Designing a nanobody against bacterial aspartate dehydrogenase

How can a binder grip a site made mostly of loops, where charged and polar side chains sit beside small nonpolar ones? Polar groups that lose their water need new partners, while nonpolar groups need a close fit. This is the problem that bacterial aspartate dehydrogenase poses to a nanobody, a single antibody domain whose framework carries three variable loops, CDR1 to CDR3.

Target sequence: MLNATSPSTEKRGADMFGRKKKTEEPRFPYDPAVHEPVIRSSICTGEKVAGFRDRNGGTLHEIVMIRDYSVYQKFLQTYGLKEEDVKTIY

Starting nanobody: EVQLVESGGGLVEAGGSLRLSCVASGLTYGLISMAWFRQVPGQEREFVSHIRWDGGSTYYADSVKGRFTISRDNAKNAMYLQMNELKPDDTAVYYCAAAQLGGPGSPGGGARAFWGQGTQVTVSS

The predicted pose of the binder on its target:
């Protein structure tokens, strides 16, 4: 029953409908030694963005806007993260 | 269990040199990279240098470029930091960090970072 949404997985056995997109691969080369996973939360708009912050210089690499919990869970699964690994920043 | 053991810290006069070592043991999967950070009590941990395991690419904080050199020994799963022309501002506890690949079926499924316990470097003027 587990539906693993892996952005790095390309589905084999192409259907006759044609796939609309094959962009489920992770785009960011996450390296936990130098990147920390974060959610940036905007107090003004309520928007939340999941991404990675460089431990060198603090540059934020935005990955996905969190519109609901399922998007957040997909982000975690894509990068092999637990909720406890992710820091909220403002 | 992954363990990172730093060594080579100590007391040195300004202008002197030290060489730090970090050895990773207990790896179940391959290394992605290793890095050095440093921390002065009461301050946030500061990035120093980073080396990729799959190509040896190196990266340095601006404050140490030209004075510090990171290197690795793949066979020993070891990383080194040659620190030359040391300044009192380089005084800190130096921490080794490593990123290991995640294994199939592991909870979370992804790469993980590990940290050593640190080695003190003190540069006297």
């Amino acid at each position: 029953m587990l539906n693993a949404t892996s952005p790095s997985t390309e589905k084999r056995g192409a259907d006759m409908f044609g796939r609309k997109k094959k962009t489920e691969e992770p785009r960011f080369p996450y390296d936990p030694a130098v990147h920390e996973p974060v959610i940036r939360s905007s107090i003004c708009t309520g928007e939340k963005v999941a991404g990675f912050r460089d431990r060198n210089g603090g540059t934020l690499h935005e990955i996905v806007m969190i519109r609901d919990y399922s998007v957040y869970q997909k982000f975690l699964q894509t990068y092999g993260l637990k909720e406890e690994d992710v820091k909220t920043i403002y | 269990e992954v363990q990172l053991v730093e060594s080579g810290g100590g007391l040195v006069e300004a202008g002197g040199s030290l060489r730090l070592s970090c050895v990773a043991s207990g790896l179940t999967y391959g290394l992605i990279s290793m890095a050095w950070f440093r921390q002065v009590p009461g301050q946030e941990r500061e990035f120093v240098s980073h080396i990729r395991w799959d190509g040896g690419s190196t990266y340095y904080a601006d404050s140490v470029k030209g004075r510090f050199t990171i290197s690795r020994d793949n066979a020993k799963n070891a990383m080194y930091l040659q620190m030359n022309e040391l300044k009192p501002d380089d005084t800190a506890v130096y921490y080794c960090a490593a990123a290991q690949l995640g294994g199939p079926g592991s909870p979370g499924g992804g790469a993980r970072a590990f940290w050593g316990q640190g080695t003190q470097v003190t540069v006297s003027s």

Every structure and binding outcome here is computed rather than measured. Residues are numbered sequentially along each chain, not by an antibody scheme.

In the starting design, the binder's Ser33 and His50 hydrogen-bond to target Asp31, and its Arg52 forms a salt bridge with the same residue. Binder Ala99, Ala111 and Ala113 gather around target Pro32, while framework Phe37 and Phe47 rest against target Arg55 and Asn56, respectively. Each candidate is made from the current lead, the best design so far, and compared with it.

Candidate 1. Problem: Identify the impact of Ser33→Asn, in CDR1, on binding strength. Solution: Predicted binding strength decreases sharply. The serine hydrogen-bonds to target Asp31, but with asparagine the nanobody has no reliable placement on the target. An amide can also donate hydrogen bonds, so its greater length or different geometry may be the obstacle.

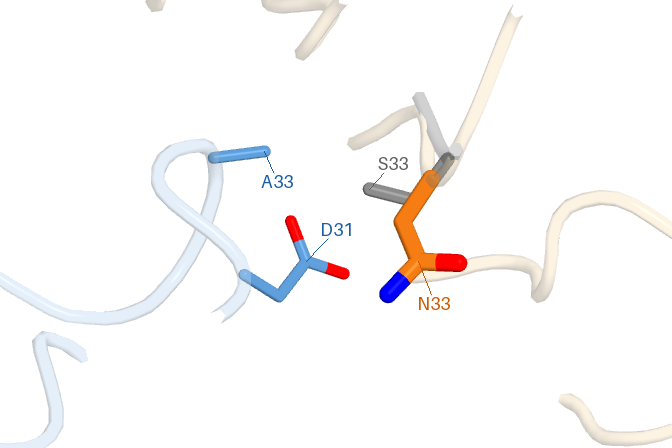
Ser33→Asn overlaid on the lead's pose, with the old side chain gray, the new one orange, and target Asp31 and Ala33 blue. Here and below, any dashes link polar atoms that lie close in one sampled model; the text goes by what most predictions agree on, which may be fewer bonds.

Candidate 2. Problem: True or false: Pro107→Asp, in CDR3, strengthens binding. Solution: False; predicted binding is essentially unchanged. Neither residue keeps a steady contact with the target, which may be why trading a rigid ring for a negative charge matters so little. The lead keeps proline.

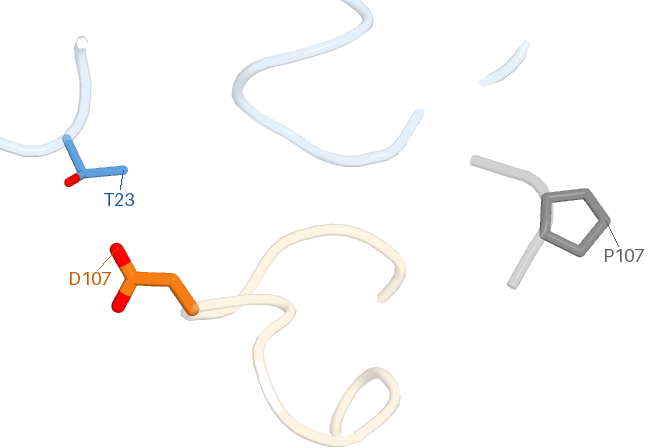
Pro107→Asp with target Thr23, the old binder overlaid on the new pose.

Candidate 3. Problem: Relative to the current lead, would Leu101→Arg, in CDR3, be expected to raise or lower binding? Solution: Raise it, most likely, and the mutation is carried forward. Neither side chain consistently touches the target, although binder Ile32 now packs against target Asp31. The effect may be indirect, since contacts at the mutated position do not explain it.

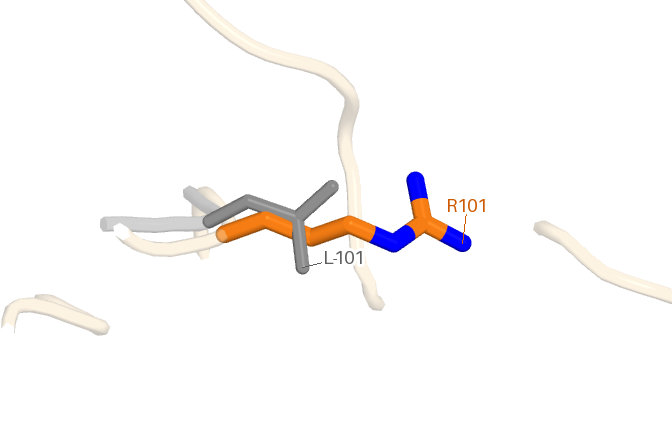
Leu101→Arg, with no target residue close enough to be drawn.

Candidate 4. Problem: Identify the impact of Gly109→Trp, in CDR3. Solution: Predicted binding strength decreases. Glycine grazes target Thr78, Tyr79 and Gly80, whereas tryptophan brushes Gly80 and Lys82 without packing firmly. Binder Arg112 also comes close to target Lys82, as it does in the starting design. Poorly accommodated bulk and repulsion between these positive charges could both contribute.

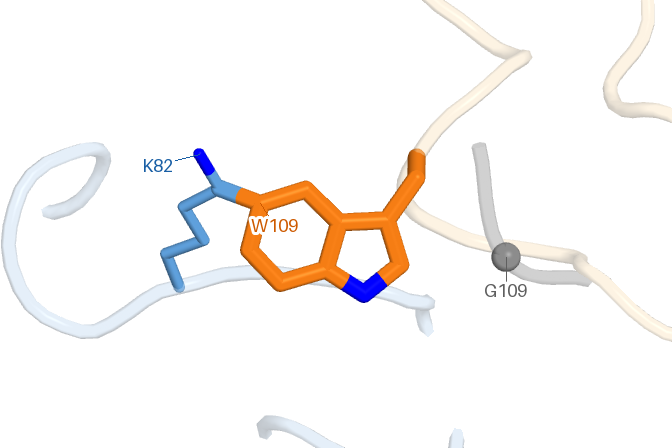
Gly109→Trp with target Lys82, the old binder overlaid on the new pose.

Candidate 5. Problem: True or false: Ser33→Ala strengthens binding. Solution: False; predicted binding gets much weaker. Alanine lacks the hydroxyl that bonds to target Asp31, and no dependable complex emerges. Because alanine is smaller than serine, crowding alone seems unable to explain this position's sensitivity.

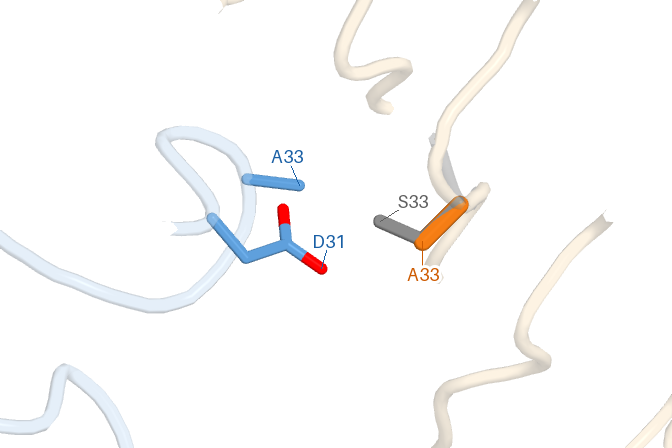
Ser33→Ala overlaid on the lead's pose, with target Asp31 and Ala33.

Candidate 6. Problem: Would Ala113→Leu, in CDR3, be expected to raise or lower binding? Solution: Raise it, by the prediction, making this the current lead. Alanine contacts target Pro32, while leucine reaches both Pro32 and Ala33, and binder Ala99 gives up its contact with the latter. The longer hydrocarbon chain plausibly covers this small nonpolar patch more fully.

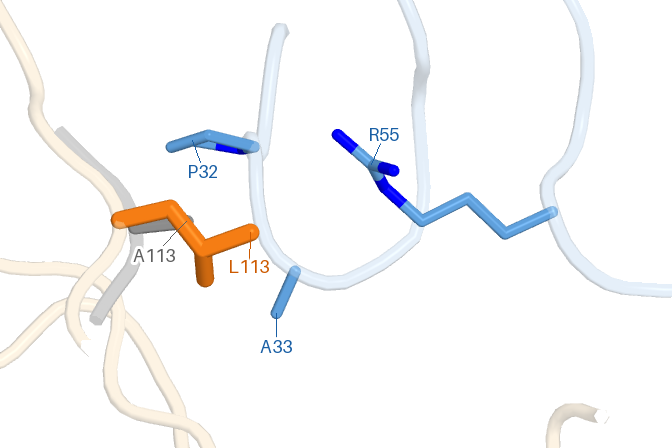
Ala113→Leu with target Pro32, Ala33 and Arg55.

Candidate 7. Problem: Identify the impact of Gly110→Leu, in CDR3. Solution: Computed binding strength decreases. Glycine only skims target Tyr79 and Gly80, and leucine settles against Gly80. The added packing does not account for the loss; perhaps the loop needs a backbone shape that glycine adopts more easily.

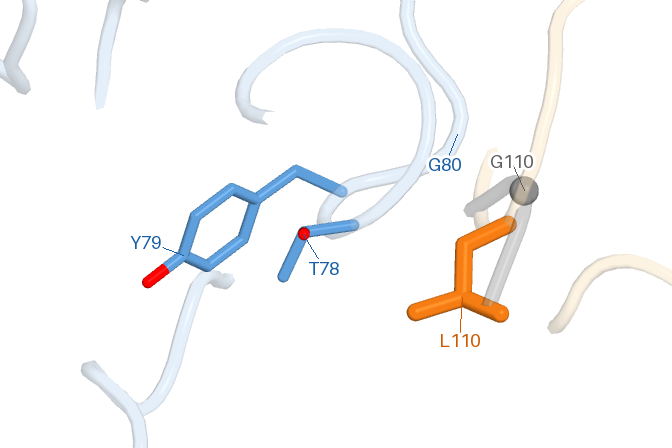
Gly110→Leu with target Thr78, Tyr79 and Gly80.

Candidate 8. Problem: True or false: Leu113→Gln strengthens binding. Solution: False; modelled binding gets far weaker. The nanobody takes a different pose, and leucine's packing with target Pro32 and Ala33 is gone. Glutamine instead lies against target Ser42 and Cys44, hydrogen-bonding to Ser42 and to the backbone of Ile43 and Cys44. The relocation suggests that a polar amide suits the original nonpolar patch poorly.

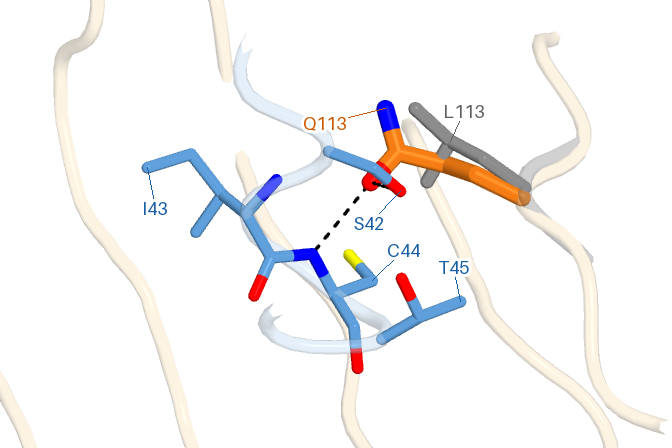
Leu113→Gln with target Ser42, Ile43, Cys44 and Thr45, the old binder overlaid on the new pose.

Candidate 9. Problem: Now that the lead carries Arg101 and Leu113, would Ser33→Asn raise or lower binding? Solution: Lower it greatly, the prediction says. Serine's bond to target Asp31 again gives way to an uncertain placement, so the gains elsewhere do not appear to make serine dispensable.

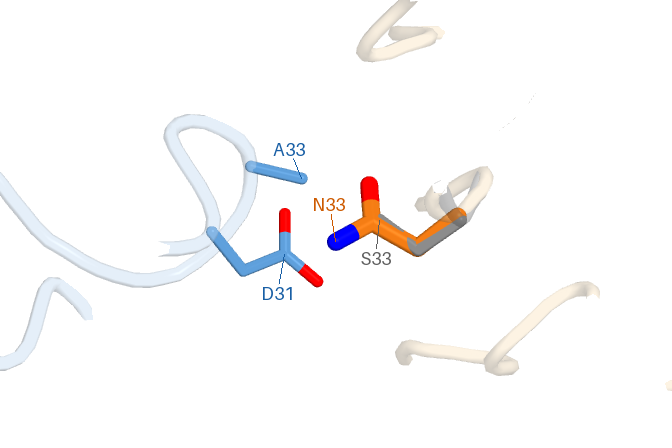
Ser33→Asn overlaid on the lead's pose, with target Asp31 and Ala33.

Candidate 10. Problem: Identify the impact of Ala99→Ile, in CDR3. Solution: Predicted binding strength falls steeply. Alanine's methyl group sits against target Pro32, and with isoleucine no convincing bound arrangement is found. Both side chains are nonpolar, which points to size or branching as the difficulty.

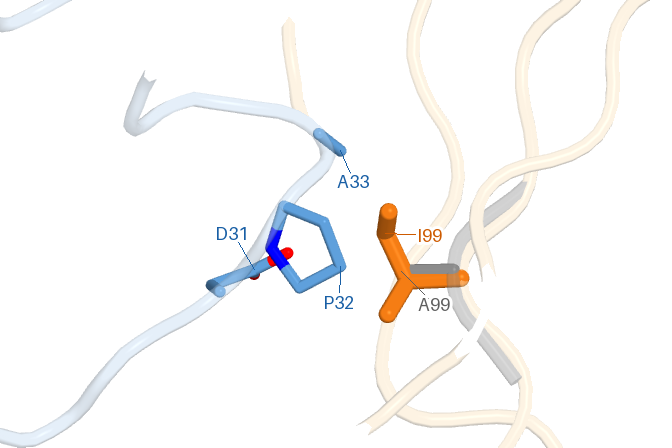
Ala99→Ile overlaid on the lead's pose, with target Asp31, Pro32 and Ala33.

Candidate 11. Problem: True or false: Leu113→Tyr strengthens binding. Solution: False; binding is predicted to be much weaker. Leucine fits against target Pro32 and Ala33, whereas the tyrosine variant cannot be placed with confidence. Taken with alanine and glutamine, this suggests that the position prefers a medium-sized, fully nonpolar side chain.

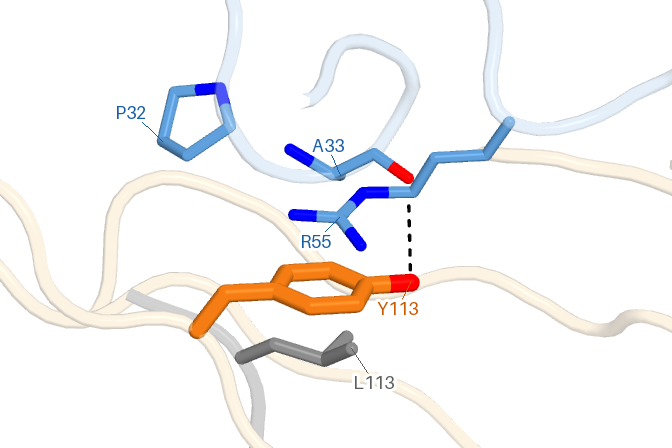
Leu113→Tyr with target Pro32, Ala33 and Arg55.

Candidate 12. Problem: Relative to the current lead, would Ile32→Arg, in CDR1, be expected to raise or lower binding? Solution: Lower it, most likely. Arginine keeps isoleucine's packing with target Asp31 and adds a hydrogen bond to the backbone of target Tyr30, but the pose shifts. Binder Tyr59 gains a hydrogen bond to target Asn56, binder Ala111 moves from target Pro32 to Asp85, and binder Arg52 loses its salt bridge to Asp31. The lost contacts apparently outweigh the new ones.

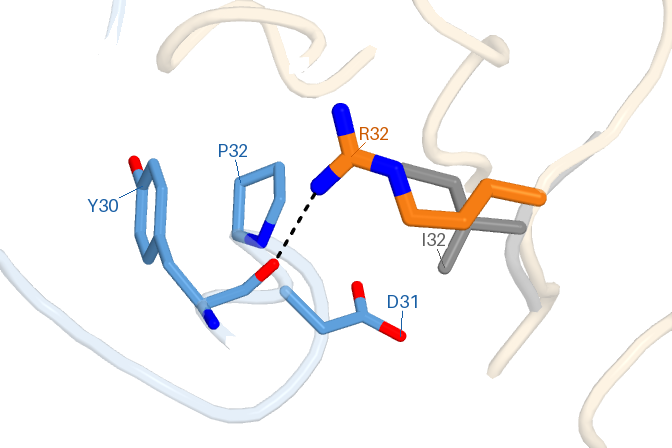
Ile32→Arg with target Tyr30, Asp31 and Pro32.

Candidate 13. Problem: Identify the impact of Ala99→Phe. Solution: Computed binding strength decreases greatly. Putting an aromatic ring where alanine meets target Pro32 leaves no trustworthy model of the complex. As with isoleucine, there is probably too little room.

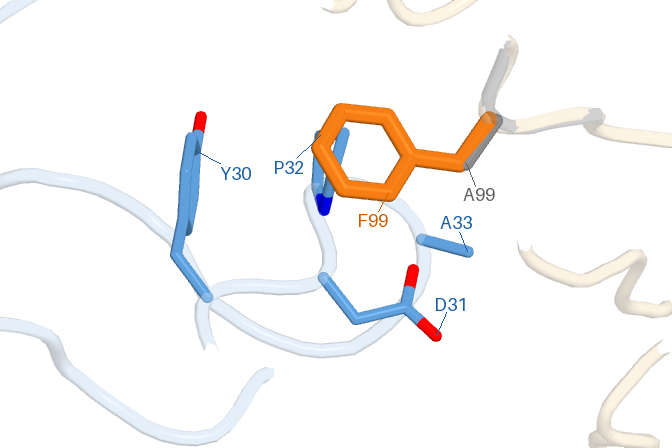
Ala99→Phe overlaid on the lead's pose, with target Tyr30, Asp31, Pro32 and Ala33.

Candidate 14. Problem: True or false: with binder Leu113 in place, Ser33→Ala strengthens binding. Solution: False; predicted binding is again far weaker. The hydroxyl that serves target Asp31 is removed, and the binding geometry becomes uncertain. Better nonpolar packing nearby seems no substitute for this hydrogen bond.

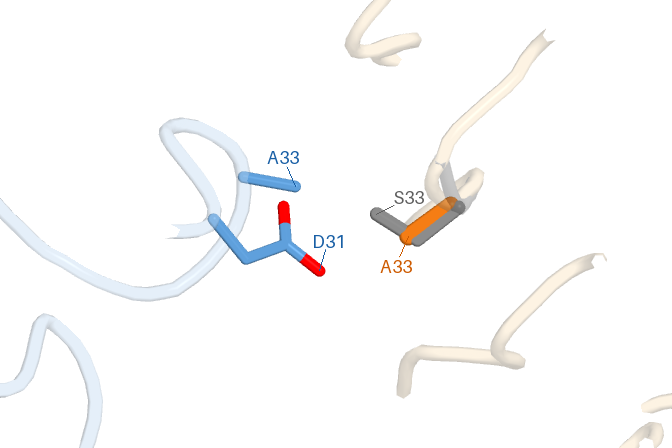
Ser33→Ala overlaid on the lead's pose, with target Asp31 and Ala33.

Candidate 15. Problem: Would Gly110→Gln be expected to raise or lower binding? Solution: Lower it, according to the prediction. Where glycine lightly touches target Tyr79 and Gly80, glutamine packs against Gly80 and hydrogen-bonds to its backbone. Both a polar and a nonpolar replacement add contact yet fare worse, supporting the idea that glycine's small size or flexibility matters here.

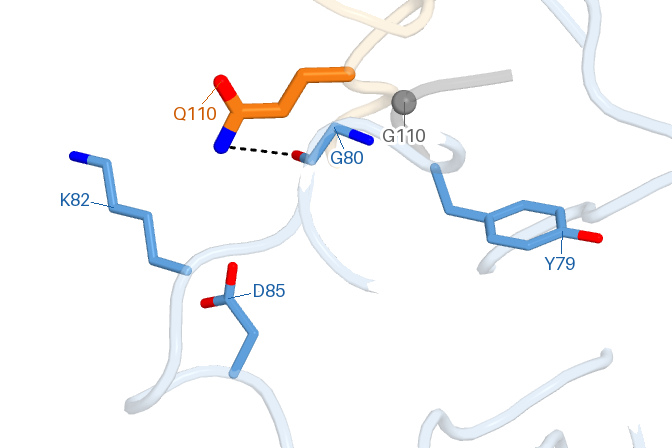
Gly110→Gln with target Tyr79, Gly80, Lys82 and Asp85.

Candidate 16. Problem: Identify the impact of Ala99→Gln. Solution: Modelled binding strength drops sharply. Alanine nestles against target Pro32, but glutamine yields no well-defined complex. Branched, aromatic and flexible polar replacements all fare alike, so their shared trait, greater size, is the likeliest cause.

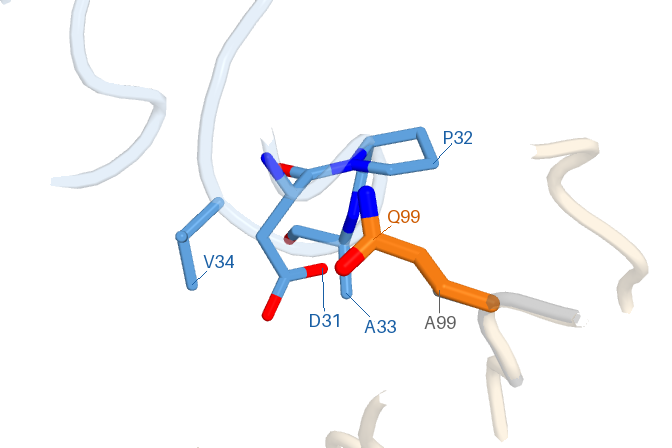
Ala99→Gln overlaid on the lead's pose, with target Asp31, Pro32, Ala33 and Val34.

Candidate 17. Problem: True or false: Ser33→Thr strengthens binding. Solution: False; predicted binding gets much weaker. Threonine retains the hydrogen bond to target Asp31 and adds packing with target Ala33, while binder Phe47 gains contact with target Arg55. However, binder His50 loses its hydrogen bond to Asp31. One extra methyl group may be enough to disturb the network around that carboxylate.

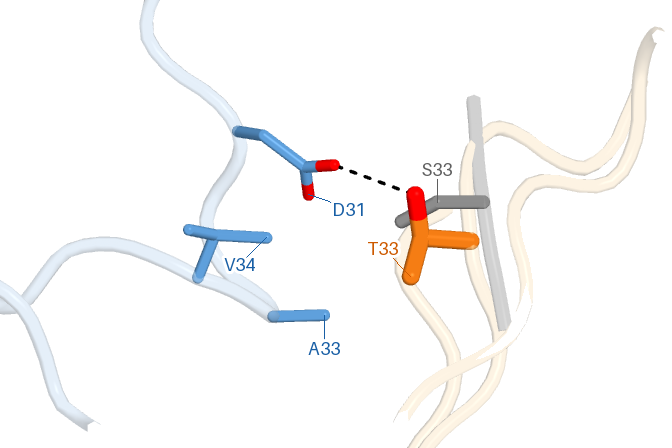
Ser33→Thr with target Asp31, Ala33 and Val34.

Candidate 18. Problem: Would Gly108→Ala, in CDR3, be expected to raise or lower binding? Solution: Neither; predicted binding stays about the same. Glycine grazes target Pro26, Gln77, Thr78 and Tyr79, and alanine makes similarly faint contact with Tyr30 and Tyr79. A methyl group seems tolerated at this loose edge, but the lead keeps glycine.

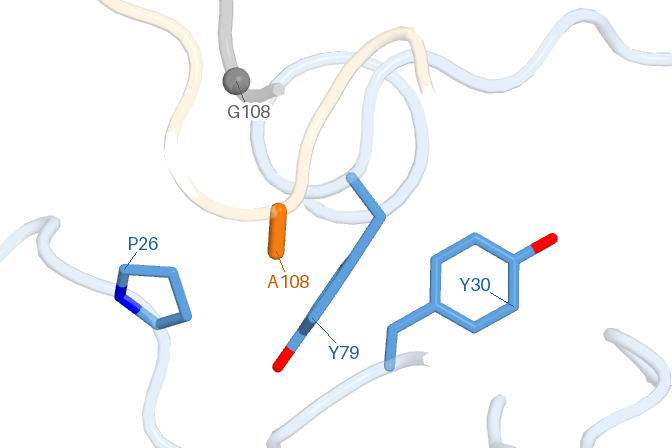
Gly108→Ala with target Pro26, Tyr30 and Tyr79, the old binder overlaid on the new pose.

Candidate 19. Problem: Identify the impact of Tyr59→Leu, in CDR2. Solution: Predicted binding strength increases, and the mutation is kept. Tyrosine has no lasting target contact, and leucine only brushes target Val34 and Asn56. Nearby, though, binder Phe47 gains packing with target Val34 and Arg55, and the backbone of binder Tyr60 hydrogen-bonds to target Asn56. The smaller side chain may let the framework settle closer.

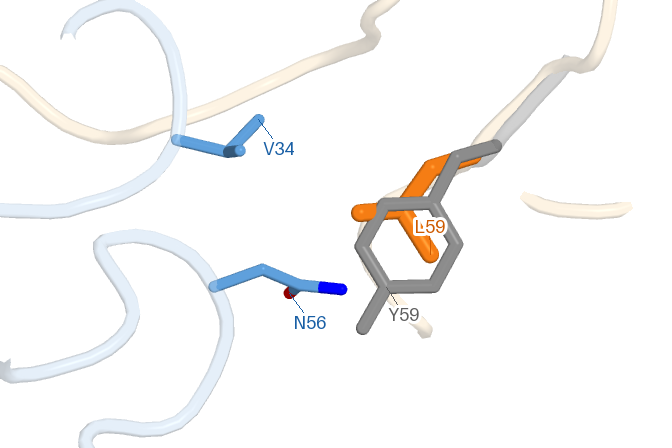
Tyr59→Leu with target Val34 and Asn56.

The best design overall carries Tyr59→Leu + Leu101→Arg + Ala113→Leu. It is predicted to bind far better than the starting nanobody, with a confidently modelled interface.

Final sequence: EVQLVESGGGLVEAGGSLRLSCVASGLTYGLISMAWFRQVPGQEREFVSHIRWDGGSTLYADSVKGRFTISRDNAKNAMYLQMNELKPDDTAVYYCAAAQRGGPGSPGGGARLFWGQGTQVTVSS

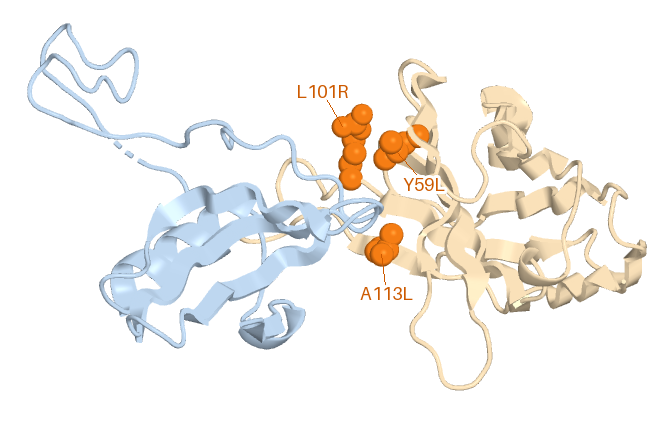
The final complex, with the target pale blue, the binder pale orange, and side chains that differ from the start as orange spheres.

What does this target want from a binder? The predictions favor a precise polar network around target Asp31: hydrogen bonds from binder Ser33 and His50, a salt bridge from Arg52, and packing from Ile32. Around target Pro32 and Ala33, they favor nonpolar side chains of matched size, with alanine at binder position 99 and leucine at 113, alongside Ala111.

The favored interface extends onto the framework, where Phe37, Phe47 and the Tyr60 backbone together meet target Val34, Arg55 and Asn56. Binder Leu59 and Arg101 are also preferred, apparently for their indirect effects.

In the binder, the predictions argue against replacing Ser33, even with threonine, enlarging Ala99, putting glutamine or tyrosine at 113, placing arginine at 32, or adding bulk at Gly109 and Gly110. They favor preserving the fit around target Asp31 and Pro32 over gaining new contacts at its expense.